Biochemist: How does a binder grip a helical surface where a few hydrophobic side chains lie among glutamates, lysines and glutamines? That is the problem at this site on serine–tRNA ligase from a Flavobacteriales bacterium.

The target sequence is MGFIYSKEELMSRLSELRNKRDLIQKNRVEILKKYTRKTTQEKKEVEAGVQLYQLELQIEDVERRLEKLF

The starting binder, a 78-residue minibinder, is GGLYVARFEPGNIVYAIIKEDDGKYRLWMVQADKNNNVTWIDTDEVSDSPEELLEIAERIAKEIDPDAKLIDFKLPLQ

Structural biologist: All structures and binding effects here are computed, with none measured. Each step mutates the parent, meaning the best binder so far.

Biochemist: Binder Ala32, on strand 3, touches target Val50 and Gln51. Does valine in place of Ala32 strengthen or weaken the complex?

Structural biologist: It strengthens the predicted complex, making this the parent. Valine meets target Gln54 instead, as does the backbone of binder Asp33 through a hydrogen bond. The extra reach may help.

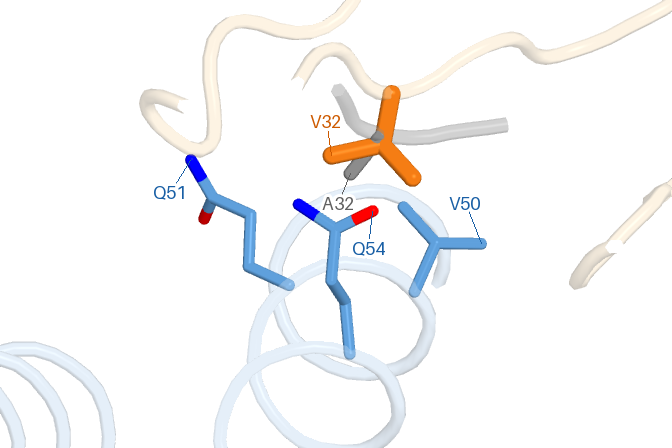
Valine in place of Ala32 near target Val50, Gln51 and Gln54, with the old side chain gray, the new one orange and the target blue. The close-ups each come from a single predicted structure, whose polar contacts are dashed; the text goes by what most predictions agree on, which may be fewer bonds.

Biochemist: Binder Gly2 grazes target Glu42, while Asn36, on strand 4, hydrogen-bonds to target Gln51 and touches Leu55. Suppose we introduce threonine in place of both Gly2 and Asn36?

Structural biologist: Binding would likely improve, so both carry forward. Thr2 has no lasting contact. Thr36 retains those partners, adds target Ile24 and hydrogen-bonds to Lys20. Its hydroxyl and methyl plausibly suit this mixed patch, though neither mutation is tested alone.

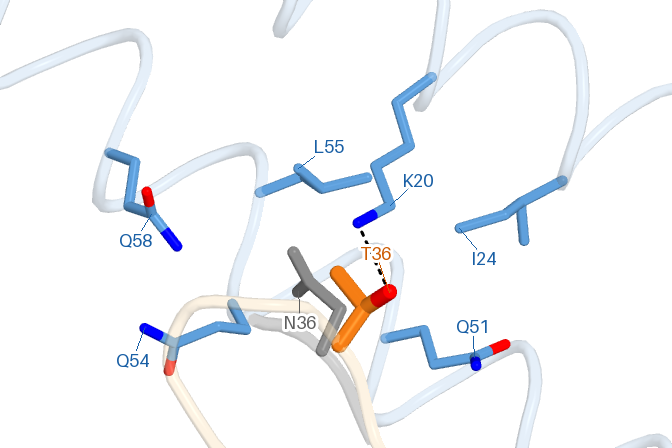
Threonine in place of Asn36, with target Lys20, Ile24, Gln51 and Leu55.

Biochemist: Binder Arg7 lies against target Tyr53, and Val14 against Val50. Consider phenylalanine in place of Arg7 with alanine in place of Val14. Is binding raised, lowered or preserved?

Structural biologist: Lowered, in the prediction. Phenylalanine reaches both target residues, but alanine scarcely meets Val50, and binder Glu9 loses its hydrogen bond to Tyr53. Poorer packing at position 14 may contribute.

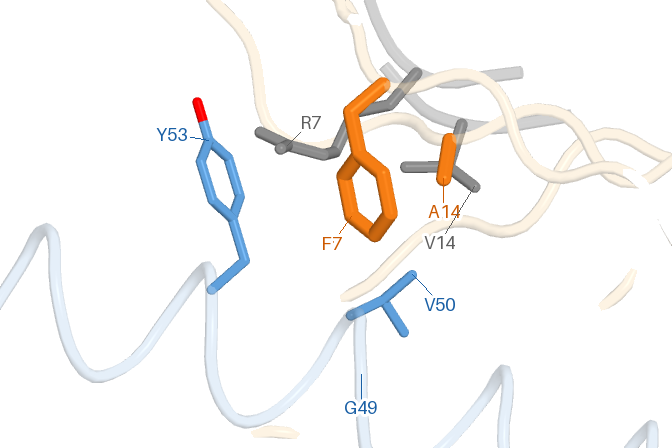
Phenylalanine in place of Arg7 and alanine in place of Val14, with target Val50 and Tyr53.

Biochemist: On strand 4, binder Val38 contacts target Glu47, Val50 and Gln51. Trp40 covers target Lys43, Val46 and Glu47, hydrogen-bonding to the last. How does tryptophan in place of Val38, with glutamine in place of Trp40, change binding?

Structural biologist: It erodes predicted binding severely, and the binder sits differently. Trp38 contacts target Val50, Gln51 and Gln54, while Gln40 retains only Lys43. Crowding at one position and lost surface at the other could both matter.

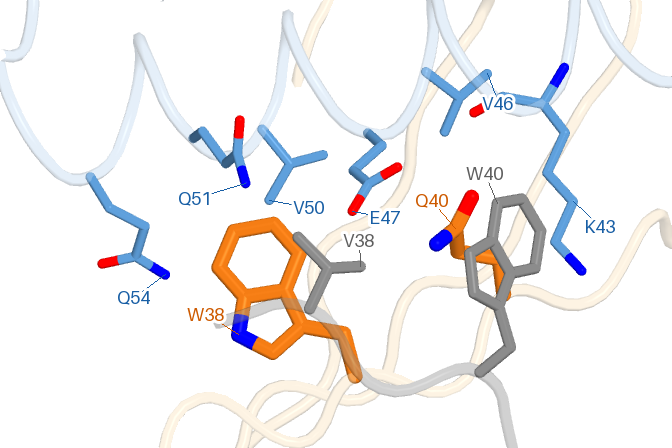
Tryptophan in place of Val38 and glutamine in place of Trp40, with target Lys43, Val46, Glu47, Val50, Gln51 and Gln54.

Biochemist: Binder Val32 now touches target Val50, Gln51 and Gln54. Verdict on alanine in place of Val32?

Structural biologist: Computationally neutral, and the parent keeps valine. Alanine gives up only Gln54, so valine's earlier advantage seems to depend on the surrounding sequence.

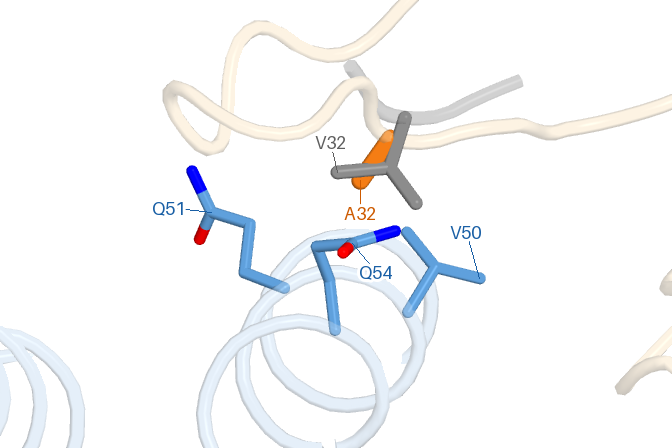
Alanine in place of Val32, with target Val50, Gln51 and Gln54.

Biochemist: Binder Asp33, on strand 3, only brushes target Gln54. Does threonine in place of Asp33 strengthen or weaken the complex?

Structural biologist: It weakens the modelled complex. Threonine brushes Gln54 just as lightly, so the contacts offer no explanation.

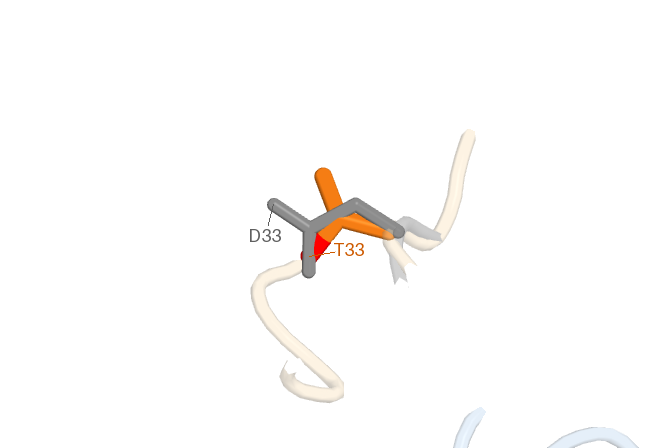
Threonine in place of Asp33, with no target residue near enough to draw.

Biochemist: Binder Arg7 still rests on target Tyr53, and Trp40 on Lys43, Val46 and Glu47. What would happen with glutamine in place of Arg7 and tyrosine in place of Trp40?

Structural biologist: Binding would probably weaken greatly. Glutamine hardly reaches Tyr53. Tyrosine touches Glu47 and hydrogen-bonds to the Lys43 backbone, but loses Val46 and the Glu47 hydrogen bond. Perhaps the indole fits better, though the mutations come together.

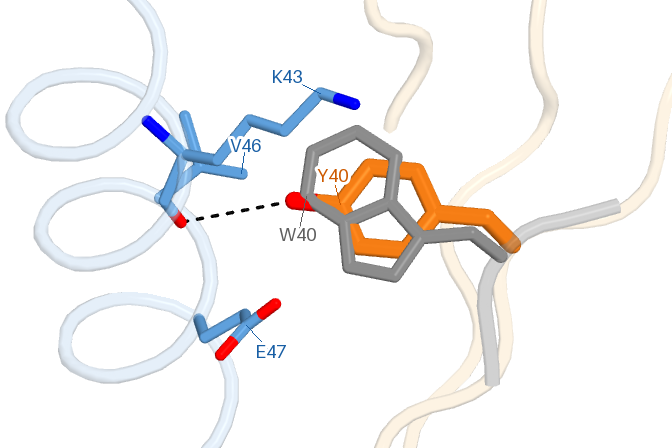
Tyrosine in place of Trp40, with target Lys43, Val46 and Glu47.

Biochemist: Consider glutamate in place of Arg7 alone, at that contact with target Tyr53. Is binding raised, lowered or preserved?

Structural biologist: Preserved, by prediction, and the parent stands. Glutamate has no stable contact, so arginine looks dispensable. That shifts suspicion in the earlier pairs toward the loss of binder Val14 and Trp40.

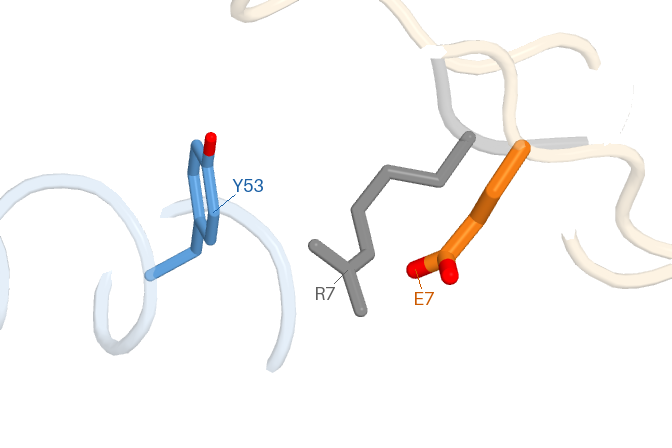
Glutamate in place of Arg7, with target Tyr53.

Biochemist: Binder Val38 nestles among target Glu47, Val50 and Gln51. Explain briefly how histidine in place of Val38 changes binding.

Structural biologist: It sharply erodes predicted binding. No reliable arrangement of the complex emerges, so I can only infer that a larger, polar ring fits this spot poorly.

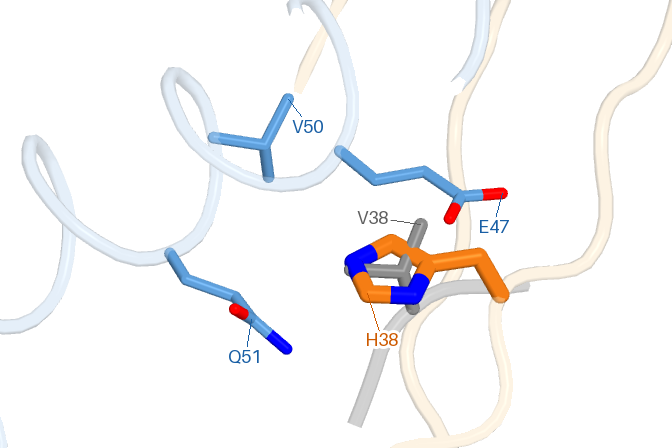
Histidine in place of Val38, with target Glu47, Val50 and Gln51.

Biochemist: In the binder's loops, the Asn35 backbone hydrogen-bonds to target Lys20, and Leu77 touches target Glu42 and Glu45. Verdict on histidine in place of Asn35 with methionine in place of Leu77?

Structural biologist: Neutral in the computation, and neither is kept. Histidine preserves the backbone bond, which needs no particular side chain. Methionine has no persistent contact, suggesting leucine contributes little.

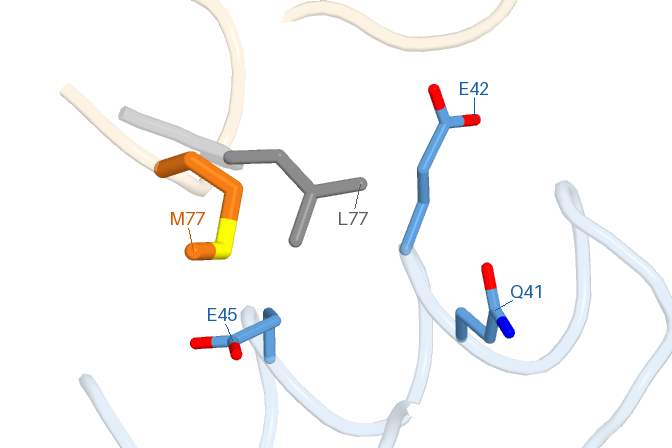
Methionine in place of Leu77, with target Gln41, Glu42 and Glu45.

Biochemist: Binder Glu9, on strand 1, touches and hydrogen-bonds to target Tyr53. Does arginine in place of Glu9 strengthen or weaken the complex?

Structural biologist: It is predicted to do neither, so Glu9 stays. Arginine has no settled partner, and binder Asn12 also leaves Tyr53. That edge appears to bear little load.

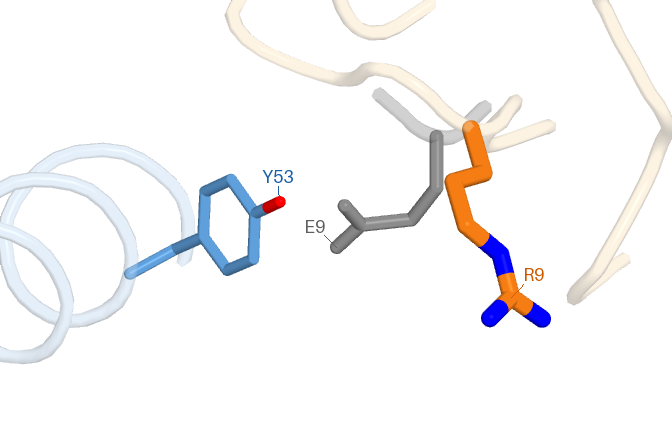
Arginine in place of Glu9, with target Tyr53.

Biochemist: Binder Thr36 joins target Lys20, Ile24, Gln51 and Leu55, while Val38 meets Glu47, Val50 and Gln51. Suppose we introduce aspartate in place of Thr36 and isoleucine in place of Val38?

Structural biologist: Binding would probably be much weaker. Aspartate forms a salt bridge with Lys20 but loses threonine's packing, and backbone bonds to target Lys20 and Gln58 disappear. Isoleucine keeps valine's partners. The charge pair may not repay the lost packing, or isoleucine may be too large.

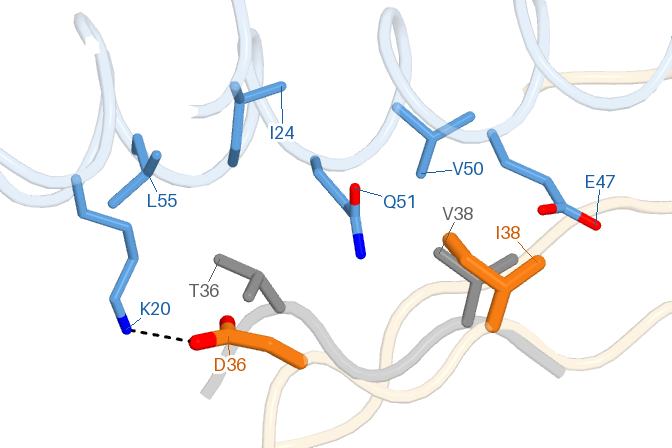
Aspartate in place of Thr36 and isoleucine in place of Val38, with target Lys20, Ile24, Glu47, Val50, Gln51 and Leu55.

Biochemist: Binder Val30, on strand 3, sits against target Val46 and Val50. Consider tryptophan in place of Val30. What becomes of binding?

Structural biologist: The prediction lowers it drastically, with no trustworthy placement of the binder. Presumably the indole cannot fit between sheet and helix.

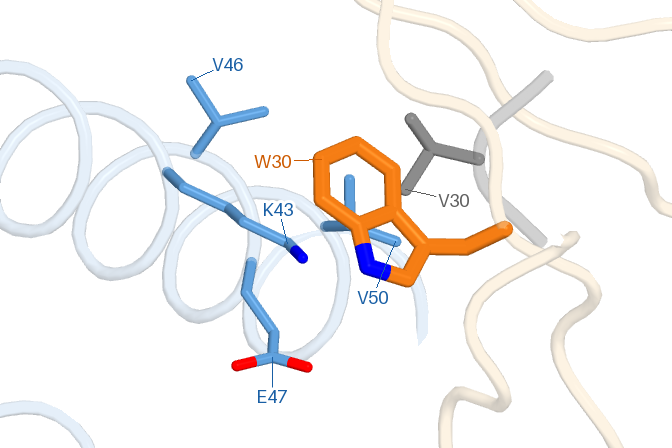
Tryptophan in place of Val30, with target Lys43, Val46, Glu47 and Val50.

Biochemist: Binder Glu9 hydrogen-bonds to target Tyr53, and the backbone of loop residue Lys34 to target Gln58. How does histidine in place of Glu9, with arginine in place of Lys34, change binding?

Structural biologist: It leaves predicted binding as is, and the parent stays. Histidine skims Tyr53. Arginine adds packing and another hydrogen bond with Gln58, but approaches target Arg13, whose like charge may offset the gain.

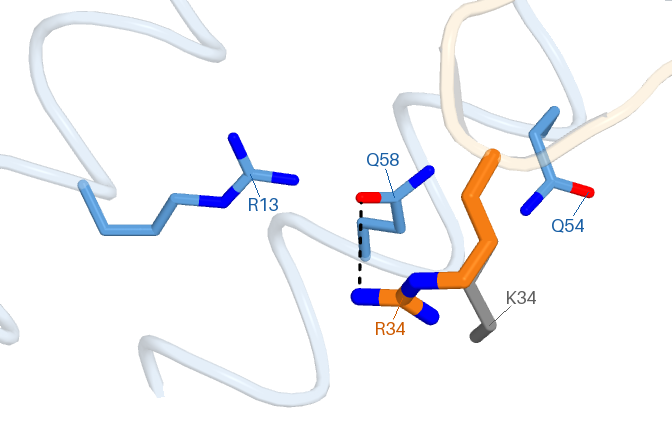
Arginine in place of Lys34, with target Arg13, Gln54 and Gln58.

Biochemist: Binder Ile13, on strand 2, has no regular target contact, while loop residue Pro76 touches target Glu42 and Val46. Verdict on leucine in place of Ile13 with valine in place of Pro76?

Structural biologist: Beneficial, as computed, and this becomes the parent. Leu13 also stays off the target. Val76 adds target Glu45, which binder Leu77 releases, and binder Val5 gains target Val46. Better packing around Val46 is plausible, but leucine could contribute indirectly.

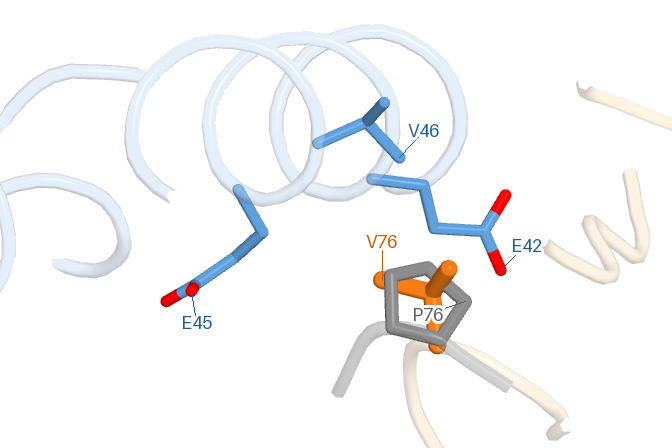
Valine in place of Pro76, with target Glu42, Glu45 and Val46.

Biochemist: Binder Glu9 still bonds to target Tyr53, and Leu77 now touches Gln41 and Glu42. Does asparagine in place of Glu9, with tyrosine in place of Leu77, strengthen or weaken the complex?

Structural biologist: It weakens the predicted complex. Asparagine keeps the hydrogen bond, but tyrosine touches only Glu42. Binder Val76 loses target Glu42 and Glu45, and binder Leu3 loses target Lys43, so the ring may unsettle its neighbors.

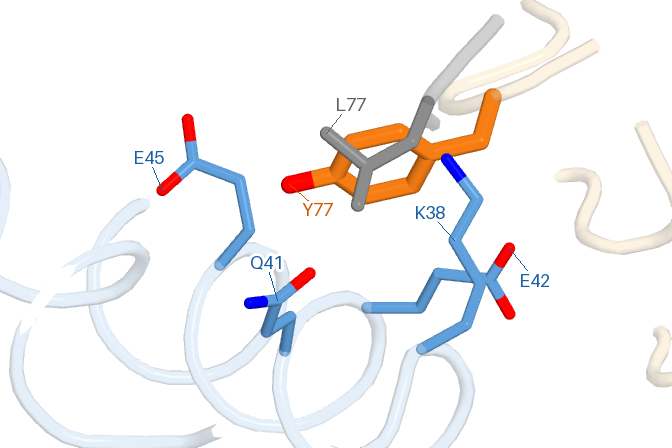
Tyrosine in place of Leu77, with target Gln41, Glu42 and Glu45.

Biochemist: Suppose we introduce alanine in place of Glu9, which contacts target Tyr53, and arginine in place of Lys34, whose backbone bonds to target Gln58?

Structural biologist: Probably little change in binding, and neither carries forward. Alanine loses Tyr53, again suggesting that contact is optional. Arginine keeps the backbone bond and leans on Gln58, once more near target Arg13.

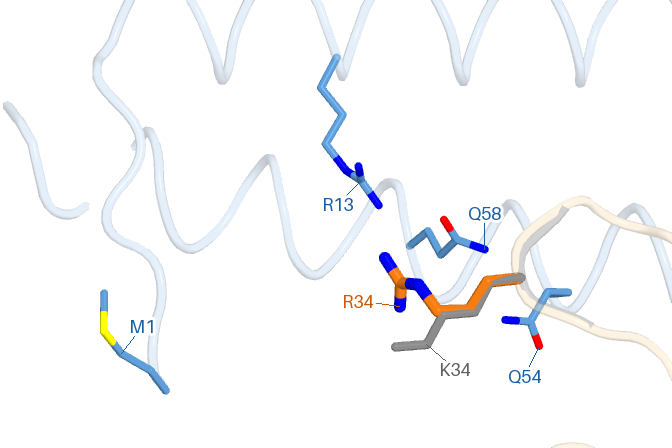
Arginine in place of Lys34, with target Arg13, Gln54 and Gln58.

Biochemist: Which design is best overall?

Structural biologist: The current parent, carrying Thr2, Leu13, Val32, Thr36 and Val76. It is predicted to bind far better than the start, with a confidently modelled interface.

Its sequence is GTLYVARFEPGNLVYAIIKEDDGKYRLWMVQVDKNTNVTWIDTDEVSDSPEELLEIAERIAKEIDPDAKLIDFKLVLQ

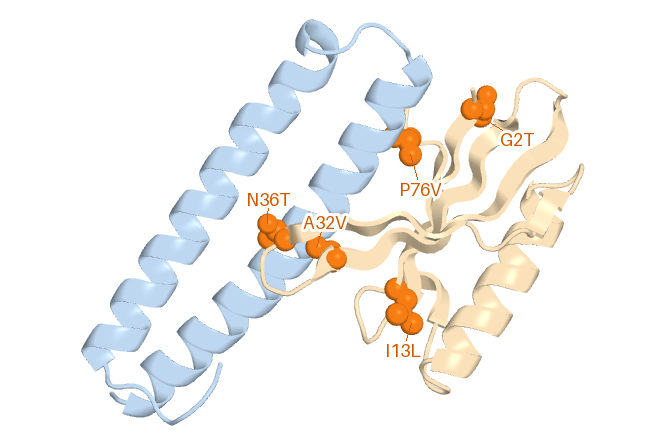
The final complex, with the target pale blue, the binder pale orange and side chains differing from the start as orange spheres.

Biochemist: What does this target want from a binder?

Structural biologist: The predictions favor compact hydrophobic side chains around target Val46 and Val50, with valines at binder positions 14, 30 and 38, and alanine or valine at 32. Judging from paired mutations, they also favor Trp40 across target Lys43, Val46 and Glu47, Thr36 between target Lys20 and Leu55, and Val76 near target Val46. Binder positions 7 and 9 tolerate charge reversal, while 34 and 35 bond through their backbones.

They disfavor rings at binder positions 30 and 38, threonine at 33 and, less certainly, aspartate at 36, tyrosine at 77 or smaller side chains at 14 and 40.